# Editing a minibinder against TrbH

The target was the conjugal transfer protein TrbH from Herbaspirillum.

Target sequence: MNRIFLMLLLSLATLTSACTTRQYGNFLAPAPFDQGKLAEDVVRQLIVLYAPAHTRIDMQQATPDPFGQALVKALRADGYAVSEYAPPDTATARKPSSTDALPLRYVLDRAGDMGGNLYHVSLQIGNQTVARPYLVQDGVISPAGYWVRKE

Starting binder, 86 residues: SEEEREFLERQWRRLERLYDTFQAIGPGGELSEIVLELMIRFRRKLERLLRRAKSEEVKEELRRLIEALDEMLEEYYRLKRERRAA

Predicted complex (target, then binder):
């Protein structure tokens, strides 16, 4: 068990020297399932962890994709204050994010090669990452396992 | 090269997703055999890529990917045996 984790850490260290972008975002071609339902499950987990009235979310990636759009909409609908991503080179901005804001990134991807019906969501929330697999049957997506914490 | 680096990053990302899924479903869930099938199919793909790779850097990294995946497979079978013994 620890050897697999160690190998993943070693591979990340190697890629850090060469990789410019830790790969967050939606890695799916258009998916045949309701991404709003997926976003609702993600927000349900966030509500358990962070009360909406006391939490401002600072999105750490652009959300032009259907899941990202649904996620931001669901977060706001449940009362979170959400700051959408502004790229640094285009922002005159800044209103720097509050240090109390909760940074949020996500991955939406397949859990394996093409042809499978298992999907993967991971969320980087603050300093931790959590992940959950999902199963799609007849166009309906549902959780396929527990949220697990990654280091 | 940059193309080779991006290709290898994609393979490690797929392994990471698969590892997370394996951890979340566990060895005794009804979906554990789907995860096993995904691990086996990914291993076959990595073996094919290894045979076709021309760069020694890519070959070495593919061997590391296969080794990590083999450790996942060993863990799957170990946990499966432990559940049967319980």
């Amino acid at each position: 068990m620890n050897r697999i984790f160690l190998m993943l850490l070693l591979s990340l260290a190697t890629l850090t020297s060469a990789c410019t972008t830790r790969q967050y975002g939606n890695f799916l071609a258009p998916a045949p399932f309701d991404q709003g339902k997926l976003a609702e499950d993600v927000v349900r987990q966030l509500i358990v962890l962070y009360a909406p009235a006391h939490t401002r979310i600072d999105m750490q990636q652009a959300t032009p994709d259907p899941f990202g759009q649904a996620l931001v909409k669901a977060l706001r609908a449940d009362g979170y204050a959400v700051s959408e991503y502004a790229p640094p080179d285009t922002a005159t901005a800044r209103k720097p994010s509050s240090t109390d804001a909760l940074p949020l990134r996500y991955v939406l991807d397949r859990a394996g090669d093409m042809g499978g019906n298992l999907y993967h969501v991971s969320l980087q929330i603050g300093n931790q990452t959590v992940a959950r697999p999902y199963l799609v049957q007849d166009g309906v997506i549902s959780p396929a396992g527990y949220w697990v914490r990654k280091e | 090269s940059e193309e080779e680096r991006e290709f290898l990053e994609r393979q490690w990302r797929r392994l990471e997703r698969l590892y997370d899924t394996f951890q979340a479903i566990g060895p005794g869930g009804e979906l554990s055999e789907i995860v096993l099938e995904l691990m086996i199919r990914f291993r076959r793909k990595l073996e094919r890529l290894l045979r076709r790779a021309k760069s020694e850097e890519v070959k070495e990294e593919l061997r590391r990917l296969i080794e990590a995946l083999d450790e996942m497979l060993e863990e799957y079978y170990r946990l499966k045996r432990e559940r049967r013994a319980a």

All structures and binding effects described here are computed estimates that would still need testing at the bench.

## Trial 1: E75→M

Against the target, the E75→M variant was predicted to perform on par with the template, meaning the best design so far, which here was the starting binder. E75, on the binder's third helix, had no stable contact with the target, whereas methionine rested against target N2. That extra touch near the end of the target chain apparently added little, and the edit was dropped.

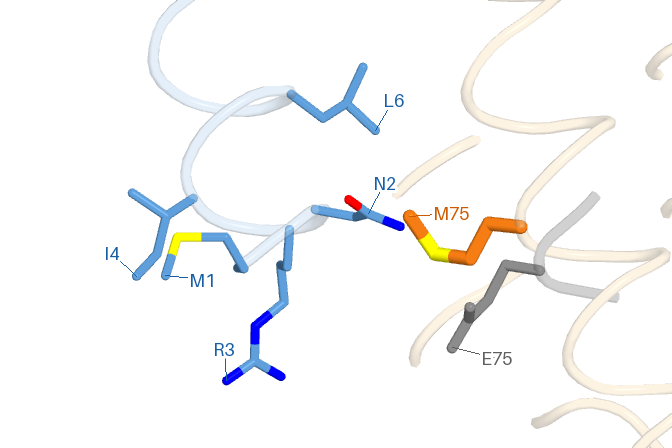
E75→M near target N2, R3 and I4, with the old side chain in gray, the new one in orange and target residues in blue. Each close-up shows one of several predicted models, with close polar atoms joined by dashes; the discussion ignores those that don't recur across predictions.

## Trial 2: R13→Y, I34→V and R41→S

Taken together, R13→Y, I34→V and R41→S gave a variant that might well bind as tightly as the template. On the binder's first helix, position 13 traded target F27 for R22. On the second, valine kept isoleucine's contact with target L118, and serine settled against target M114, which arginine had only grazed. These effects could have been small or could have cancelled out. None of the edits was kept.

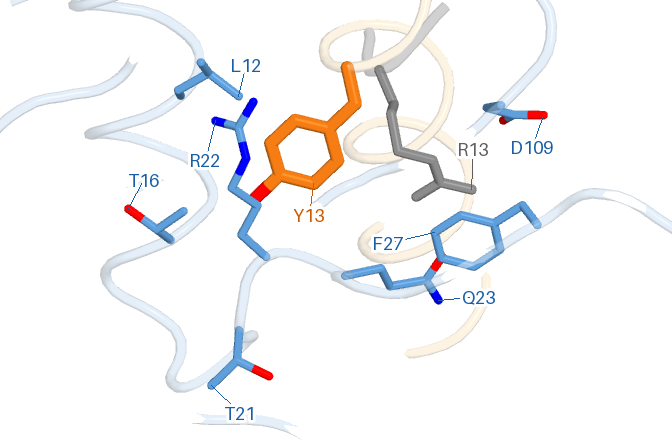
R13→Y, with target R22, Q23 and F27 among the surrounding residues.

## Trial 3: I34→R

I34→R probably improved binding, according to the prediction. Isoleucine had lain against target L118, while arginine hydrogen-bonded to N117 in the adjoining loop. Binder R17 also gained a hydrogen bond to the backbone of target R110, although binder R13 and D20 lost some packing. A long side chain with a polar tip seemed to suit this spot, perhaps helped by the adjustments around it. The variant became the template.

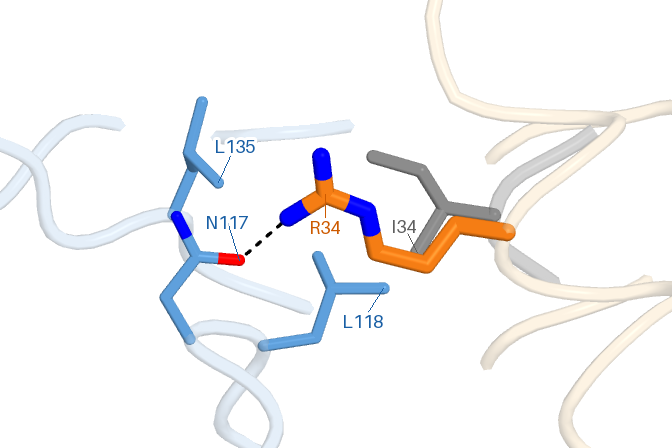
I34→R beside target N117, L118 and L135.

## Trial 4: R64→K

In the model, variant R64→K behaved as a binder equivalent to the template. Arginine and lysine alike only brushed target M7 from the third helix. Swapping one positive side chain for another at the fringe of the interface gave little reason to expect a change, and R64 stayed.

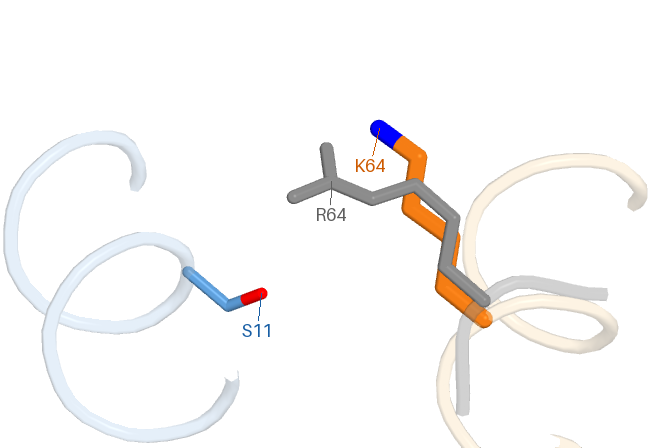
R64→K shown with target S11.

## Trial 5: L38→N

As I read the prediction, L38→N was a loss for binding. Leucine, on the second helix, had rested on target G112. Asparagine hydrogen-bonded to the backbone of target A111 and D113 and touched L118, but binder R14 lost its salt bridge to target D113 as neighbouring contacts rearranged. A polar group must shed water to enter an interface, and these new bonds may not have repaid that cost. The edit was discarded.

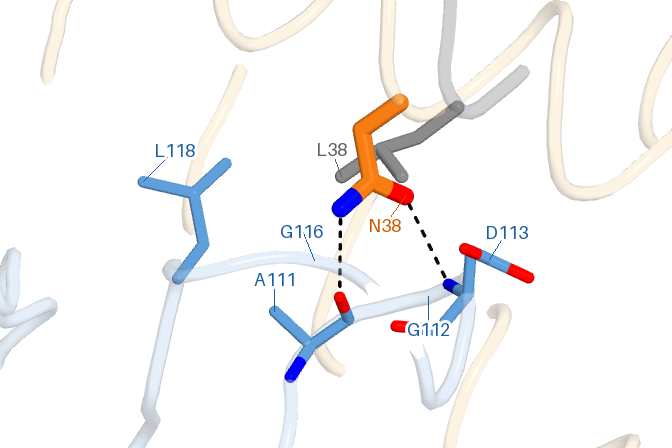
L38→N next to target A111, G112, D113 and L118.

## Trial 6: R13→L, L18→A and E71→Y

The variant carrying R13→L, L18→A and E71→Y was predicted to perform far worse than the template. Binder R13 had hydrogen-bonded to target Q23, L18 had skimmed target A111, and E71 had formed a salt bridge with target R3 while touching I4. The variant could not be placed reliably on the target, so there were no new contacts to inspect. Losing the polar partners might have mattered, but no single edit could be blamed, and all were dropped.

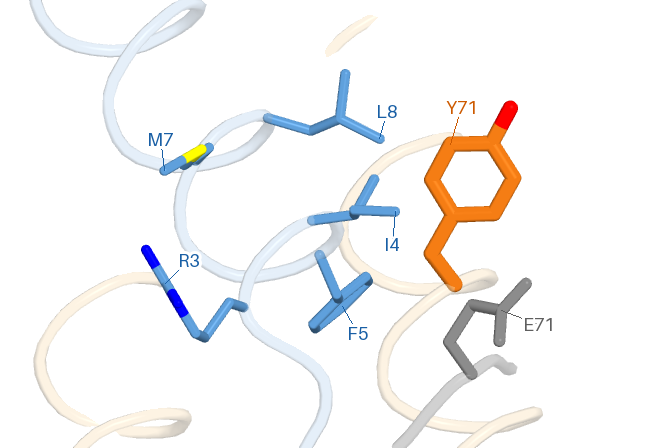
E71→Y near target R3, I4 and F5.

## Trial 7: E16→D

Taken alone, E16→D left a binder expected to hold the target about as tightly as the template. Glutamate, on the first helix, had formed a salt bridge with target K150 and pressed against it and target L12. The shorter aspartate lost that packing but paired with both R22 and K150 as the binder shifted position. Keeping the negative charge was plausibly what made the swap tolerable. The template retained E16.

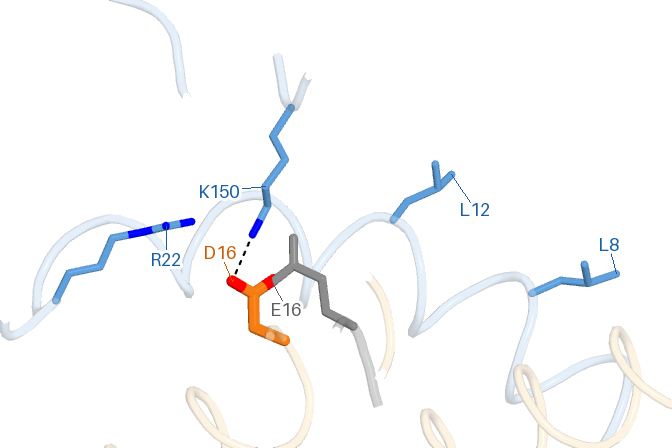
E16→D among target L12, R22 and K150.

## Trial 8: L15→F, E16→K and R34→L

Together, L15→F, E16→K and R34→L probably impaired binding in the model. Binder L15 had touched target L8 and binder E16 had paired with target K150, but neither replacement found a lasting partner. Leucine at 34 returned to target L118, giving up the hydrogen bond to N117. Putting lysine where an acid had faced a lysine was one likely liability, though the edits were not separated. The set was rejected.

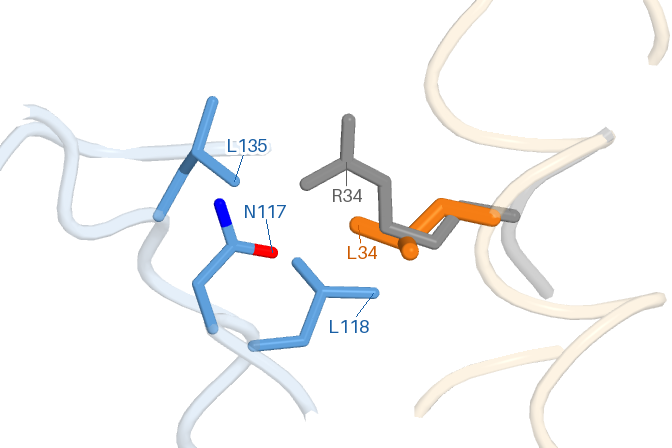
R34→L beside target N117, L118 and L135.

## Trial 9: R14→M

Variant R14→M behaved as an improved binder in the prediction. Arginine, on the first helix, had lain against target D113 and formed a salt bridge with it. Methionine gave up the charge pair but covered both G112 and D113, and binder D20 regained its packing against target H120. Exposed salt bridges compete with water and often contribute little, so a flexible nonpolar chain fitting along the loop may have been worth more. M14 joined R34 in the template.

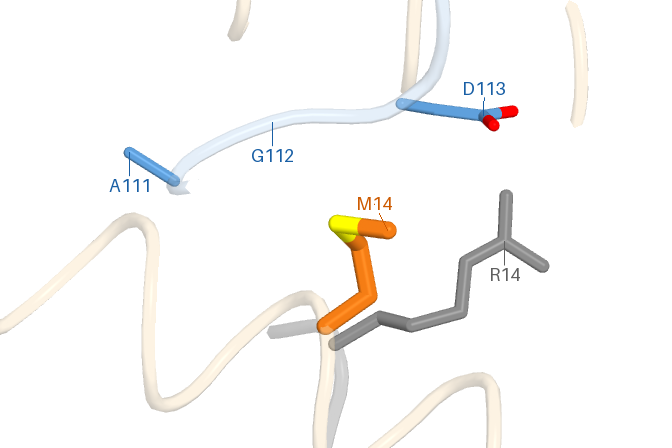
R14→M against target A111, G112 and D113.

## Trial 10: L31→V

I read L31→V as a large loss for predicted binding. Leucine, on the second helix, had reached target A144. Valine touched target L118 instead, the binder moved, and its L8 and E9 lost contact with target L15. Valine is shorter and branches close to the backbone, so it may have been unable to fill the same space without displacing the binder. L31 was retained.

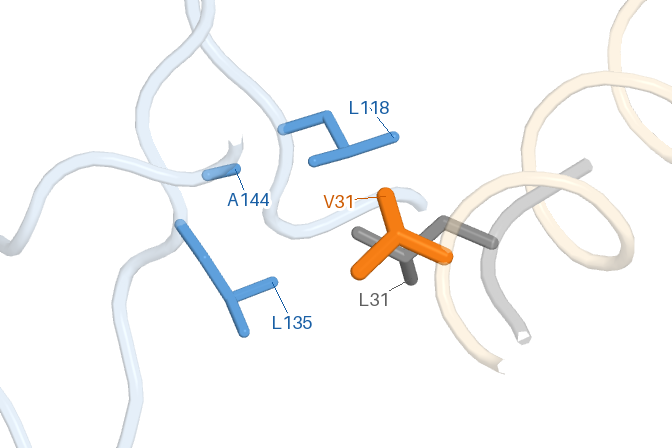
L31→V among target L118, L135 and A144.

## Trial 11: R13→F

Against the target, the R13→F variant was computed to perform worse than the template. Arginine had touched target L12 and Q23 and hydrogen-bonded to the latter, whereas phenylalanine scarcely reached Q23. Binder D20 also lost a hydrogen bond to target H120. A ring with no polar group seemed a poor match for these surroundings, whereas tyrosine, with its hydroxyl, had been tolerated alongside other edits. The edit was not kept.

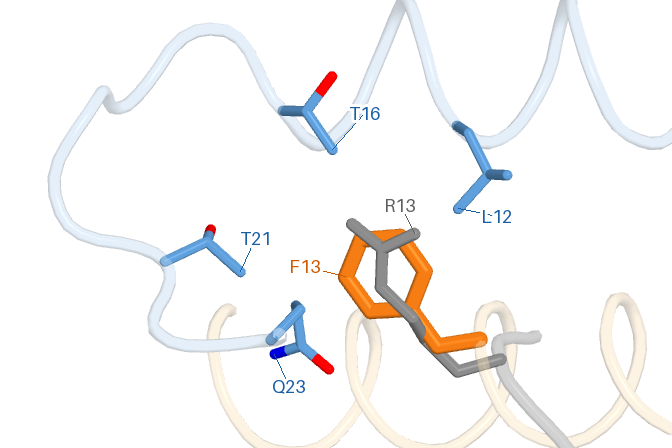
R13→F near target L12, T16, T21 and Q23.

## Trial 12: R17→H

On its own, R17→H gave a variant that might well bind less tightly than the template, by the model's estimate. From the first helix, arginine had lain across target D109 and H120, forming a salt bridge with D109 and a hydrogen bond to the R110 backbone. Histidine preserved the packing but neither polar interaction. Being shorter and mostly uncharged at neutral pH, it presumably could not do arginine's job, even though binder R13 took up a salt bridge to D109. R17 stayed.

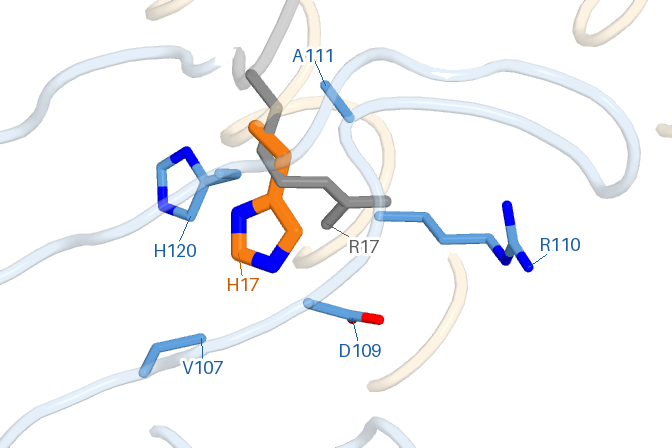
R17→H facing target D109, R110 and H120.

## Trial 13: E16→L, Q23→I and L38→H

The combination of E16→L, Q23→I and L38→H probably impaired binding severely, judging by the prediction. Binder E16 had paired with target K150, Q23 had lightly touched target M1 and V148, and L38 had rested on target G112. No dependable bound arrangement emerged for the variant. Removing the acid at 16 had again accompanied a decline, but either of the other edits could have been responsible. All were discarded.

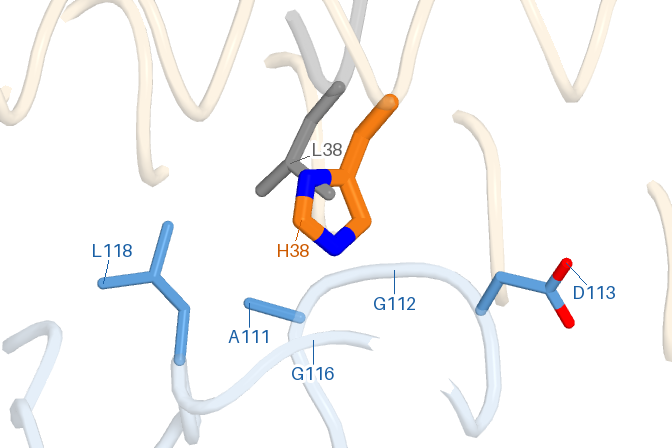
L38→H beside target A111, G112, D113 and G116.

## Trial 14: L15→I

Variant L15→I behaved as a weaker binder in the model. Leucine had packed against target L8, while isoleucine made only glancing contact with target L10. The binder shifted, and its L8 and E9 came away from target L15. Since these side chains have the same size and similar hydrophobicity, shape was the likely cause: isoleucine branches earlier and is also less comfortable in a helix. The template kept leucine.

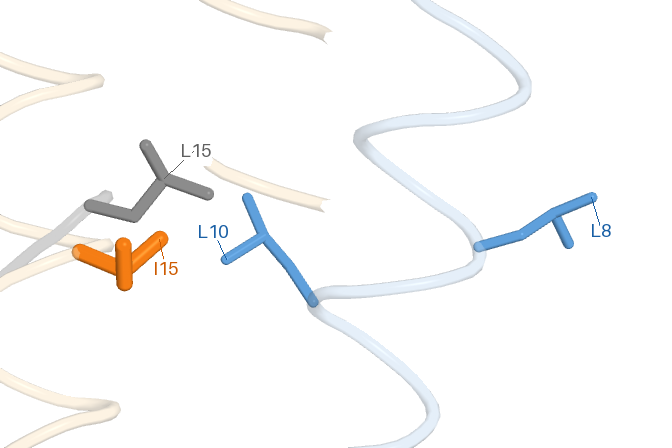
L15→I near target L8 and L10.

## Trial 15: L31→F

To my eye, the prediction made L31→F a major loss for binding. Leucine had sat against target A144, and with phenylalanine the model found no convincing placement for the binder. The ring may have been too bulky, though no new contacts were available to check this. Together with the valine result, it suggested a site with little tolerance for smaller or larger residues. L31 remained.

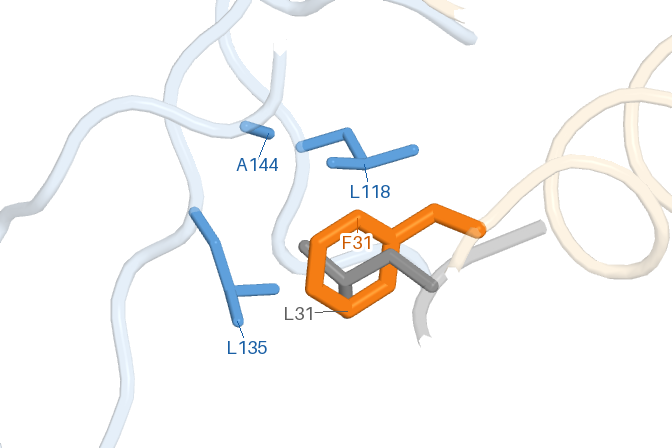
L31→F with target L118, L135 and A144.

## Trial 16: R13→Q, I40→L and R41→Y

The variant with R13→Q, I40→L and R41→Y was predicted to perform better than the template. Glutamine at 13 lay against target R22, replacing arginine's contacts with target L12 and Q23. Position 40, on the second helix, had no lasting target contact before or after. Tyrosine at 41 packed against target D113 and M114, where arginine had only skimmed the loop.

Binder E9 and E16 also gained salt bridges to target R22. Removing a positive charge near R22 and laying a broad ring on the loop were both plausible benefits, but neither was isolated. All three edits were carried forward.

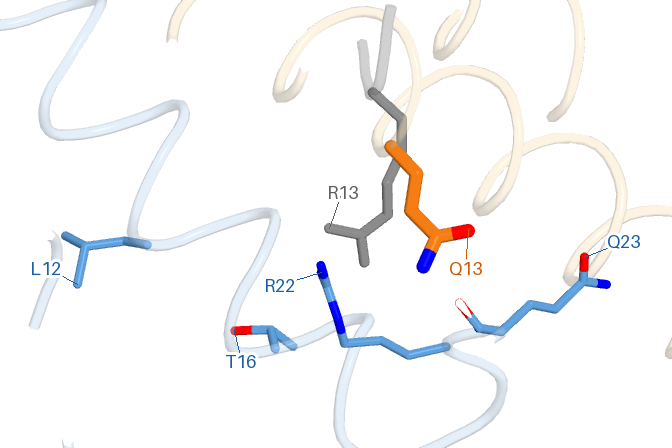
R13→Q among target L12, T16, R22 and Q23.

## Trial 17: L38→E

Taken alone, L38→E gave a variant expected to bind more tightly than the template. Leucine had touched target A111, G112 and M114. Glutamate kept the packing against G112 and M114 and added hydrogen bonds to the backbone of D113 and M114, although binder E9 and E71 lost salt bridges elsewhere.

Asparagine had also bonded to this loop's backbone yet fared worse, so polarity alone was not the explanation. Glutamate's longer reach and charged tip may have suited the backbone NH groups better, and the template now also carried M14 and Y41 nearby. The edit was kept.

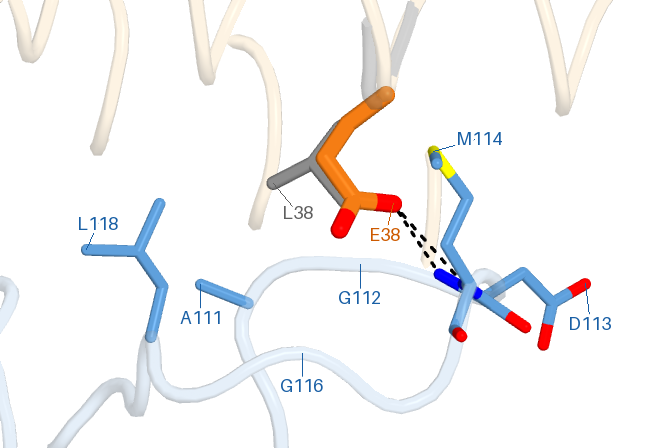
L38→E along target G112, D113 and M114.

## The resulting design

The best design overall carried R13→Q, R14→M, I34→R, L38→E, I40→L and R41→Y. It was predicted to bind far better than the starting binder, with a confidently modelled interface.

Final sequence: SEEEREFLERQWQMLERLYDTFQAIGPGGELSERVLEEMLYFRRKLERLLRRAKSEEVKEELRRLIEALDEMLEEYYRLKRERRAA

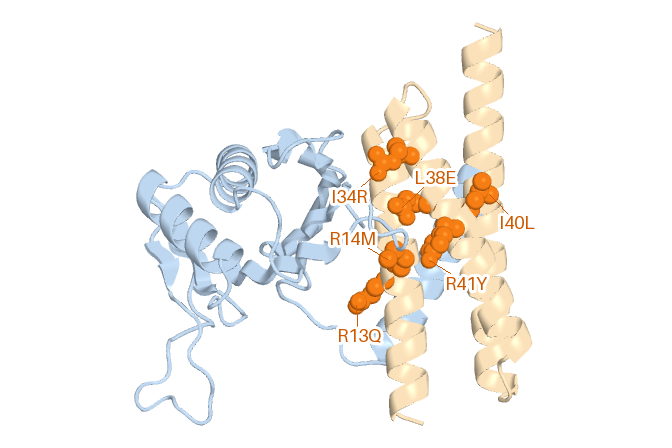
The final complex, with the target in pale blue, the binder in pale orange and the side chains that differ from the start as orange spheres.

## What the predictions favored against TrbH

On the binder's first helix, the predictions favored complementary charges: arginine at 17 for target D109 and the R110 backbone, and an acid at 16 for target R22 and K150. Binder D20, never edited, also engaged target K150 and H120.

Along the target loop from G112 to N117, they favored long side chains that packed or hydrogen-bonded: methionine at binder position 14, arginine at 34 and glutamate at 38. Tyrosine at 41 also lay on this loop, but it was supported only as part of a group with Q13 and L40.

Leucine was preferred at binder position 31, against target L135 and A144, and at 15, against the target's N-terminal helix. The edits tried alone on the third helix made no evident difference.

The predictions argued against valine or phenylalanine at 31, isoleucine at 15, histidine at 17, phenylalanine at 13 and asparagine at 38. Removing the acid at 16 also looked risky, though it was tested only alongside other edits.